# A minibinder against a DUF1569 protein from Litoribacter

The starting design was a helical minibinder of 78 residues, set against a DUF1569 domain-containing protein from Litoribacter. All structures and effects on binding were computed with a model, and none was measured.

Target sequence: MDKQLFQKLKLLQADQKPSFGIMTPQHMVEHLILTLKLSQGKIQVPTIKPTPEALAIKHNIIVEKENIPRGIQAPGTNGTLLPLRYNSLEEAKAELLKAWQQFELYYFQHTDATNVHPFFGELNYSEWKSFHSKHFQHHFSQFDIDFKH

Starting binder sequence: MTLEEAYEEMMKKFGNKYDKLILRIAFRHFPAYVEKVRNGEITLEEAAEKHEDVAIALGVFLQDFSELMKKLFEKVLS

The predicted pose of the binder on its target:
Amino acid sequence: MDKQLFQKLKLLQADQKPSFGIMTPQHMVEHLILTLKLSQGKIQVPTIKPTPEALAIKHNIIVEKENIPRGIQAPGTNGTLLPLRYNSLEEAKAELLKAWQQFELYYFQHTDATNVHPFFGELNYSEWKSFHSKHFQHHFSQFDIDFKH
Amino acid sequence: MTLEEAYEEMMKKFGNKYDKLILRIAFRHFPAYVEKVRNGEITLEEAAEKHEDVAIALGVFLQDFSELMKKLFEKVLS
């Protein structure tokens, strides 16, 4: 995983336009960093019961290994994107690599932990790992980068 | 402002700009953050920041959405 992530990040260029969605490359990388922080409990999300719709989507993505639908993410609308949190794409890439390593270390140290996904509710390590794999694949595909397990 | 009024204002402004299920899920977290502010656990500014992180994780990246949600925190908590 670390070696593939490192190599695929090299393909991502700061001025690249997405094939779908509205994110810049750096917004996309920062989004993945945030989601990795959620999976480690570094961002506190109140526990709520997932809706039946969210549970069906969870089953399809995590259990059936279906791709994340392109229409659930950012809608194609005009407007100003939120300010970037890192000074450059290269800084964000380094932070993403670190965040992945921290995710694996967290569950090595806390094998039975769960943390809340705002859409799917509480996920364990196996569920989070499956989600991150599909989520990386989805977001790298916005920039025509094929990301495999 | 009530929580119901806040939900309706969010849906009025953004219901045609974002997936309605995504907006509904983002709002389901809003009352919990309001309660944390009322209990003195976090400030209003912290609640807005935490809710913004939730919205980003759900794929909601527009600055005007975050600005509206902060205003809704202010109105509900006033």

The binder's second helix lay along the target loop from Gln44 to Thr51 and against target Pro118 and Phe119. Its third helix met target His31, Leu34 and Arg85. The following loop and the start of the fourth helix formed backbone hydrogen bonds with target Leu82 and Thr80.

## The second helix and the loop after the third

The first trial made the substitution Y33Q. Binder Tyr33 had rested on target Pro46 and hydrogen-bonded to the backbone of Gln44. The calculation strongly disfavored the change. No reliable complex emerged, perhaps because glutamine lacked a flat ring to lay against the proline.

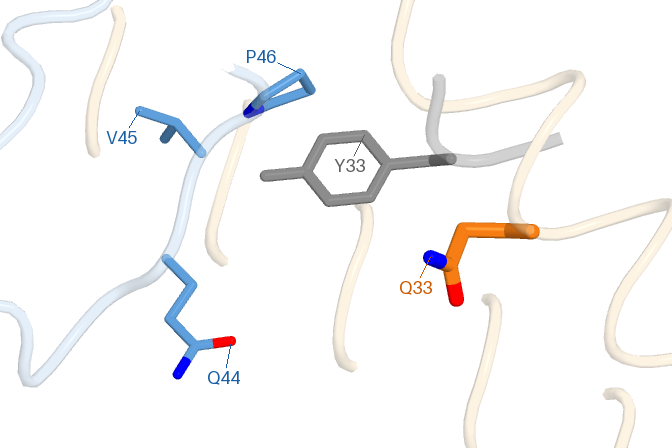
Y33Q beside target Gln44, Val45 and Pro46, with the old side chain gray, the new one orange and target residues blue. Only one of the repeated predictions is pictured each time, with dashes for its possible hydrogen bonds; the text follows the consensus of the predictions, so the two can differ.

F61I replaced a binder loop residue that touched target Met23 and His31 and paired its backbone with Leu82. This substitution was heavily disfavored, and the binder could not be placed with confidence. Isoleucine branches close to the backbone and may have fitted this loop poorly.

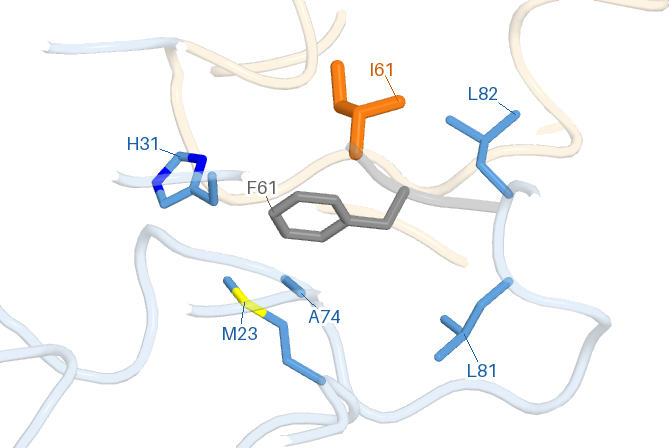
F61I laid onto the earlier design's pose, near target Met23, His31 and Leu82.

In the same loop, G59W changed a glycine that only grazed target His31 and Gln73. It was disfavored by a wide margin and gave no dependable pose. The turn may have needed glycine's flexibility, or had no room for an indole ring.

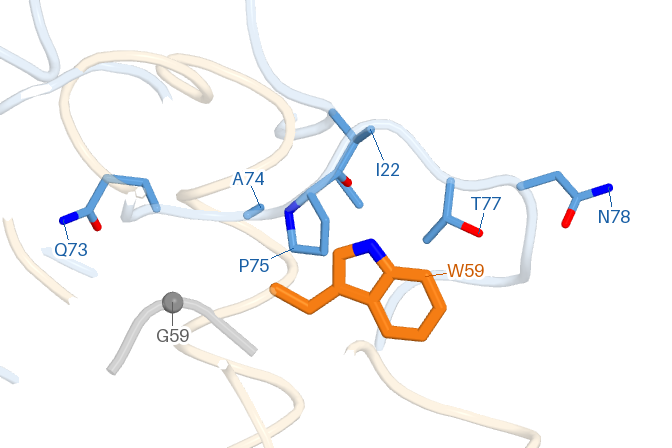
G59W laid onto the earlier design's pose, near target Ile22, Gln73 and Pro75.

## The third helix near target Arg85

D53K reversed the charge of binder Asp53, which lay against target Leu34 and formed a salt bridge with Arg85. The calculation favored it, and it became part of the best design so far. Lys53 gave up the salt bridge but touched both Leu34 and Ile43 on the target, suggesting that its long aliphatic stem suited this nonpolar patch. Farther away, binder Lys17 and Asp19 gained backbone hydrogen bonds to target Ala74 and Ile72, which may also have contributed.

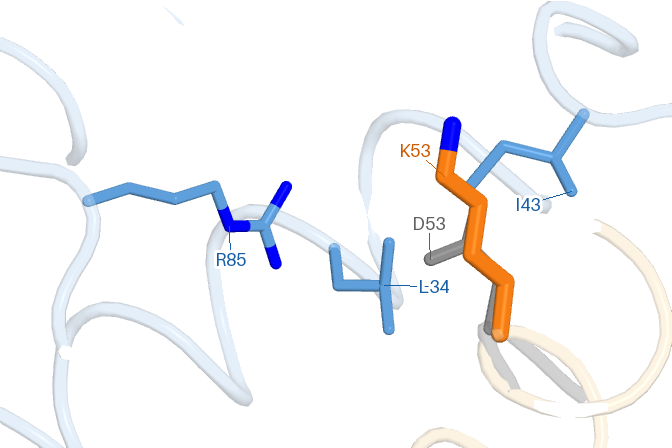
D53K with target Leu34, Ile43 and Arg85.

## The contact faces of the central helices

I22V shortened binder Ile22, then in contact with target Phe119. The calculation was indifferent, so isoleucine stayed. Valine leaned on target Ile72 instead, apparently trading one hydrophobic contact for a comparable one.

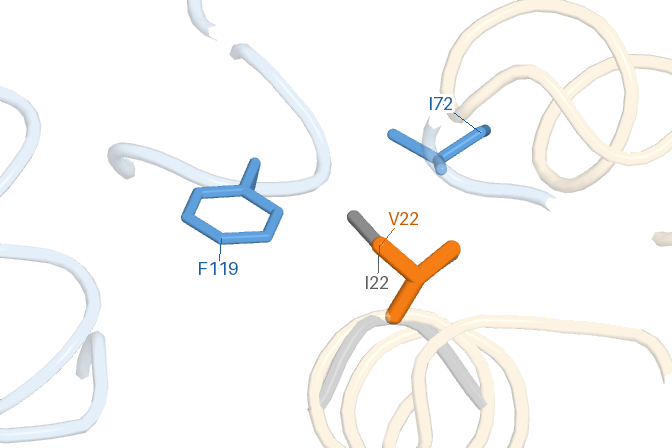
I22V with target Ile72 and Phe119.

Y33F removed the hydroxyl from binder Tyr33, the residue bonded to the backbone of target Gln44. The result was essentially unchanged, and tyrosine was retained. Phenylalanine lost the hydrogen bond but still covered target Pro46. Taken with Y33Q, this suggested that the ring mattered more than the polar tip.

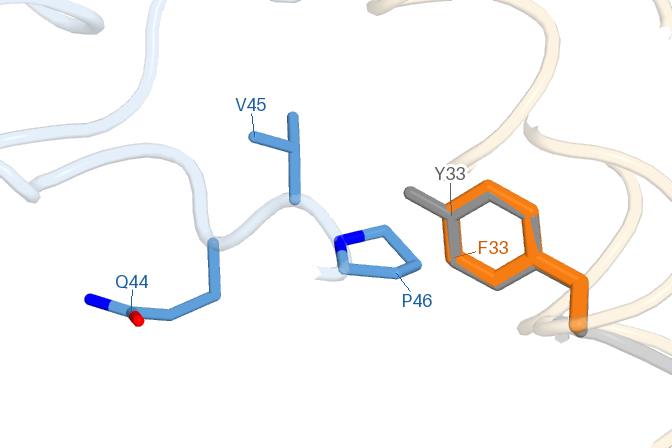
Y33F beside target Gln44, Val45 and Pro46.

The next trial combined R24L, H29R and I56F. Binder Arg24 by now only brushed target Glu53. His29 touched target Ile48 and Pro118, bonding to the latter's backbone, while Ile56 touched target Leu34 and Leu82 and bonded through its own backbone to His31. The set was sharply disfavored. With no trustworthy pose, the loss could not be assigned to any one substitution.

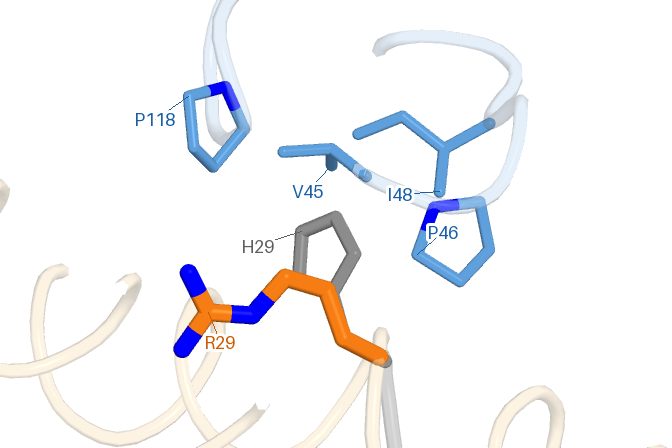
H29R with target Val45, Pro46, Ile48 and Pro118.

K53F, V54M and L62A altered binder residues that respectively contacted target Leu34 and Ile43, Val45 and Pro118, and Ile22 and Gly79. The calculation strongly disfavored the combination. Phe53 met target Ile43 and Arg85, Met54 kept the same partners, and Ala62 hardly reached the target. The backbone bonds of binder Lys17 and Asp19 also disappeared, so both local and distant losses may have counted.

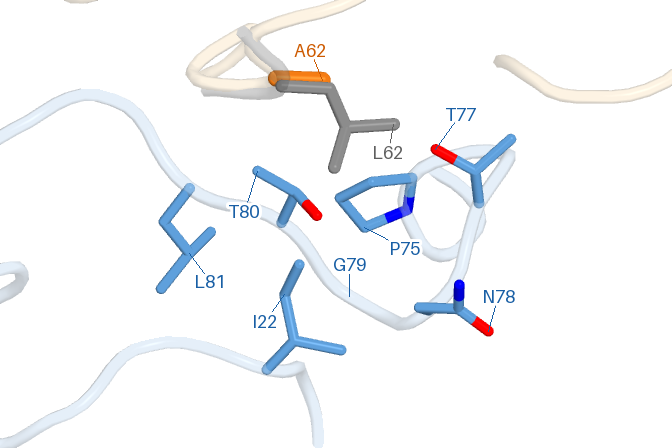
L62A near target Ile22, Pro75, Gly79 and Thr80.

L21M, A32M and K53Y came together. Binder Leu21 had touched target Glu53 and Phe119, Ala32 had touched target Pro46, and Lys53 had lain on target Leu34 and Ile43. This variant was disfavored. The new side chains kept those partners and added target Ile57, Ile48 and Arg85, respectively, but binder Lys17 and Asp19 again lost their backbone bonds. The extra packing apparently did not compensate.

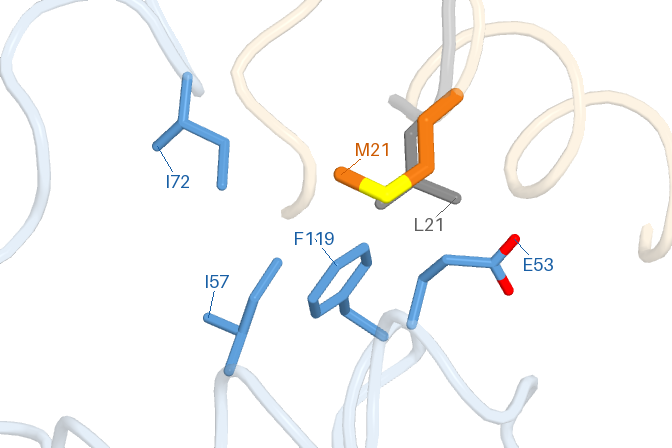
L21M with target Glu53, Ile57, Ile72 and Phe119.

## Around the binder's first loop

Y18F, I25V and E52T trimmed binder residues resting on target Gln73, Phe119 and Leu82, respectively. The calculation neither favored nor disfavored them, and they were not carried forward. Each smaller residue kept its partner, which probably explained the tolerance, although binder Leu62 lost contact with target Ile22 and binder Gln63 with target Leu82.

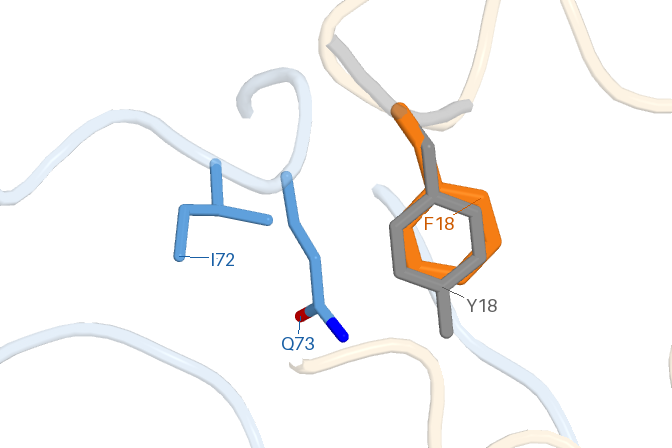
Y18F beside target Ile72 and Gln73.

Another trial joined N16Y, D19L and L21T. Binder Asn16 scarcely met target Ala74, Asp19 lay against target Ile72 and paired with its backbone, and Leu21 contacted target Glu53 and Phe119. The trio was heavily disfavored, leaving the binder's placement uncertain. A changed loop shape or poorer cover of target Phe119 was plausible, but neither was isolated.

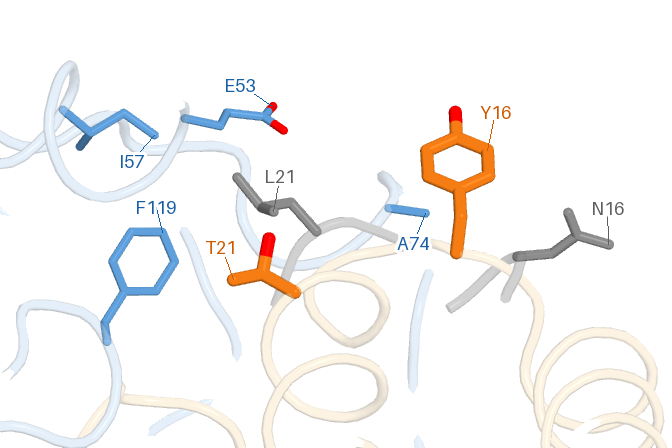
L21T and N16Y laid onto the earlier design's pose, with target Glu53, Ile57, Ala74 and Phe119.

## The surface between target Pro46 and Pro118

H29Y exchanged the ring of binder His29, which touched target Ile48 and Pro118 and hydrogen-bonded to the Pro118 backbone. Favored by the calculation, it joined D53K in the best design so far. Tyr29 preserved those interactions and also reached target Val45 and Pro46, while binder Ala57 settled against target Pro118. The larger ring probably filled this nonpolar surface better while still supplying a hydrogen-bond donor.

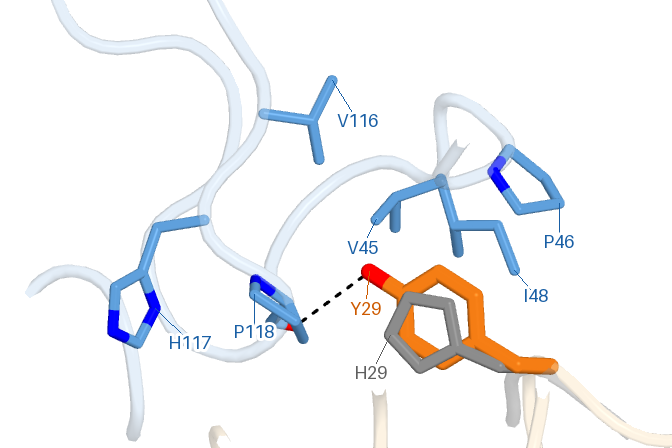
H29Y with target Val45, Pro46, Ile48 and Pro118.

## Target His31 and the loop around Thr80

F61E put a carboxylate in place of binder Phe61, which at this stage touched target Met23 and Leu81 and paired its backbone with Leu82. The calculation strongly disfavored it. Glu61 kept the backbone pairing and hydrogen-bonded to target His31, but lost the contacts with Met23 and Leu81. In this setting, the new bond seemingly did not repay the lost hydrophobic packing.

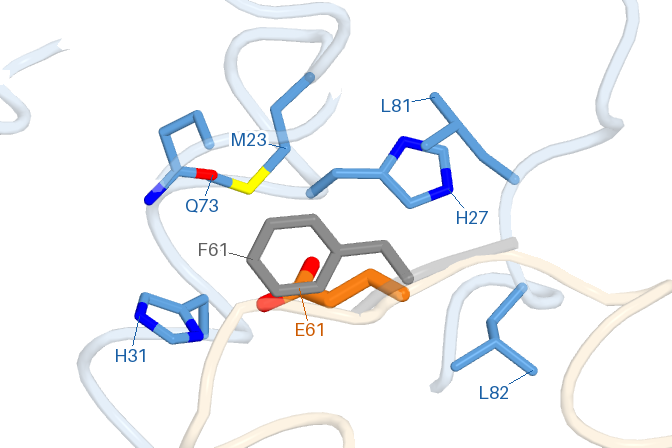
F61E with target Met23, His31, Leu81 and Leu82.

The following trial combined E52Q, F61E and D64E. Binder Glu52 rested on target Leu82, Phe61 sat as before, and Asp64 had no consistent partner on the target. The combination was favored, and all three substitutions entered the best design so far. Gln52 stayed on target Leu82, and Glu61 again bonded to target His31. The longer Glu64 reached target Gly79 and Thr80, hydrogen-bonding to both the backbone and side chain of the threonine. Binder Tyr18 also gained a hydrogen bond to target Gln73.

Because F61E alone had been disfavored, the reversal depended on one or both of its companions. The new bonds of binder Glu64 offered a likely reason, but removing a negative charge at position 52 may also have helped.

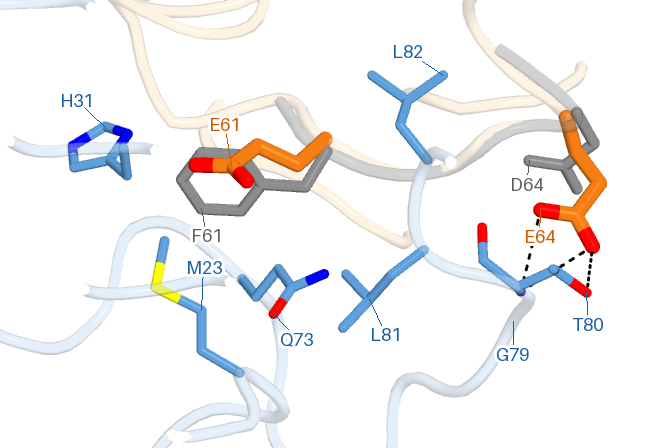
F61E and D64E with target His31, Gly79, Thr80 and Leu82.

## The second helix and the loop before it

R24K, I25T and Y29Q all fell in the binder's second helix. Arg24 had no lasting target contact, Ile25 lay on target Phe119, and Tyr29 spanned target Val45, Pro46, Ile48 and Pro118. The calculation disfavored this set by a large margin. Lys24 remained unengaged and Thr25 still touched target Phe119, but Gln29 lost target Val45 and Pro118, including the hydrogen bond. Loss of the ring was a plausible cause, though a polar threonine against phenylalanine could have shared the blame.

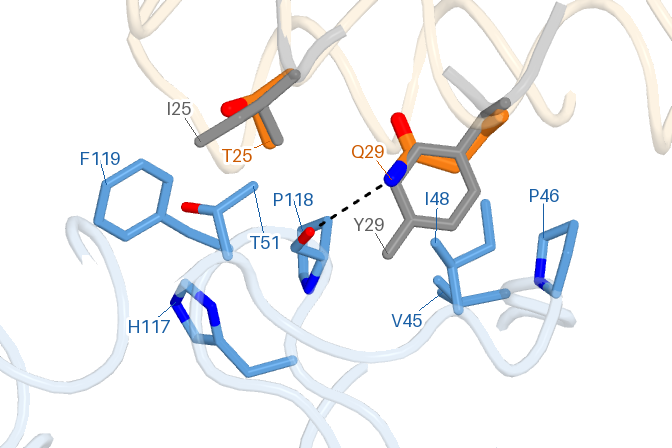
Y29Q and I25T with target Val45, Pro46, Ile48, Pro118 and Phe119.

Y18L replaced binder Tyr18, which both touched and hydrogen-bonded to target Gln73. It made little difference to the calculation, and tyrosine was kept. Leucine held the contact without the bond, suggesting that neither the hydroxyl nor the ring was essential here.

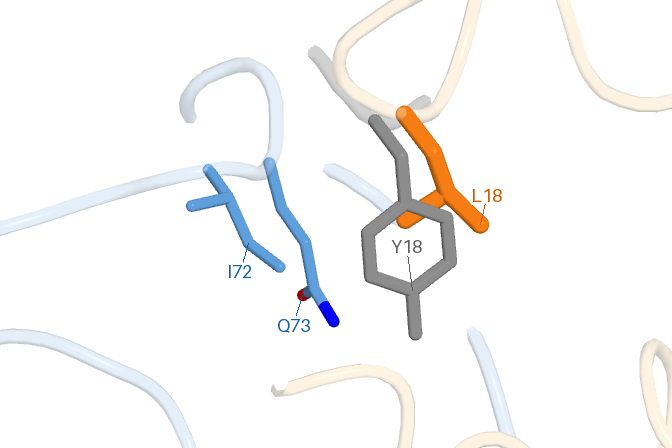
Y18L beside target Ile72 and Gln73.

N16E, Y29E and K36F were tried together. Binder Asn16 and Lys36 only skimmed target Ala74 and Pro46, respectively, whereas Tyr29 bridged target Pro46 and Pro118. The variant was strongly disfavored, and no convincing complex was predicted. A charge on the nonpolar surface that tyrosine had covered was probably costly, although the other substitutions could not be excluded.

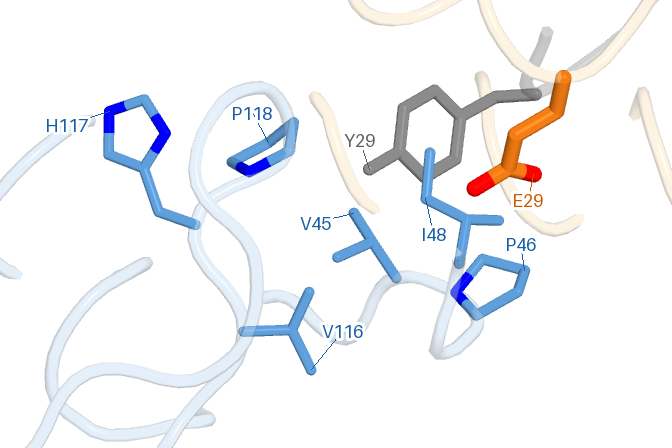
Y29E with target Val45, Pro46, Ile48 and Pro118.

## The interface as a whole

The best design overall carried H29Y, E52Q, D53K, F61E and D64E. The calculation strongly favored it over the start, and its interface was predicted with confidence.

Final binder sequence: MTLEEAYEEMMKKFGNKYDKLILRIAFRYFPAYVEKVRNGEITLEEAAEKHQKVAIALGVELQEFSELMKKLFEKVLS

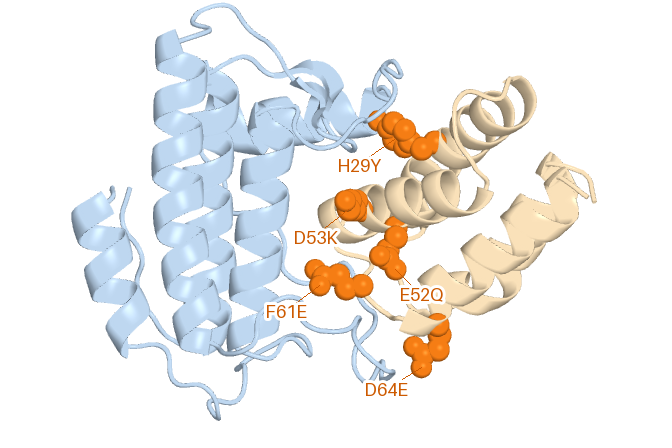
The whole final complex, with the target pale blue, the binder pale orange and side chains that differ from the start as orange spheres.

The predictions favored aromatic rings against the target's prolines: tyrosine at binder position 29, where it also bonded to the backbone of target Pro118, and tyrosine or phenylalanine at 33. Nonpolar binder residues at 21, 22, 25, 54, 57 and 58 covered target Pro118 and Phe119, with valine tolerated at 22 and 25. Beside target Leu34, which binder Ile56 also touched, lysine was preferred to aspartate at 53.

Backbone hydrogen bonds flanked this core, from binder positions 17 and 19 to target Ala74 and Ile72, and from 61 and 63 to target Leu82 and Thr80. Binder position 18 accepted tyrosine, phenylalanine or leucine. Glutamate at 61 was favored only in company with Gln52 and Glu64.

The predictions argued against glutamine at binder position 33, tryptophan at 59, and isoleucine or an unaccompanied glutamate at 61. Less certainly, because the evidence came from combined substitutions, they also argued against arginine, glutamine or glutamate at 29 and aromatic rings at 53.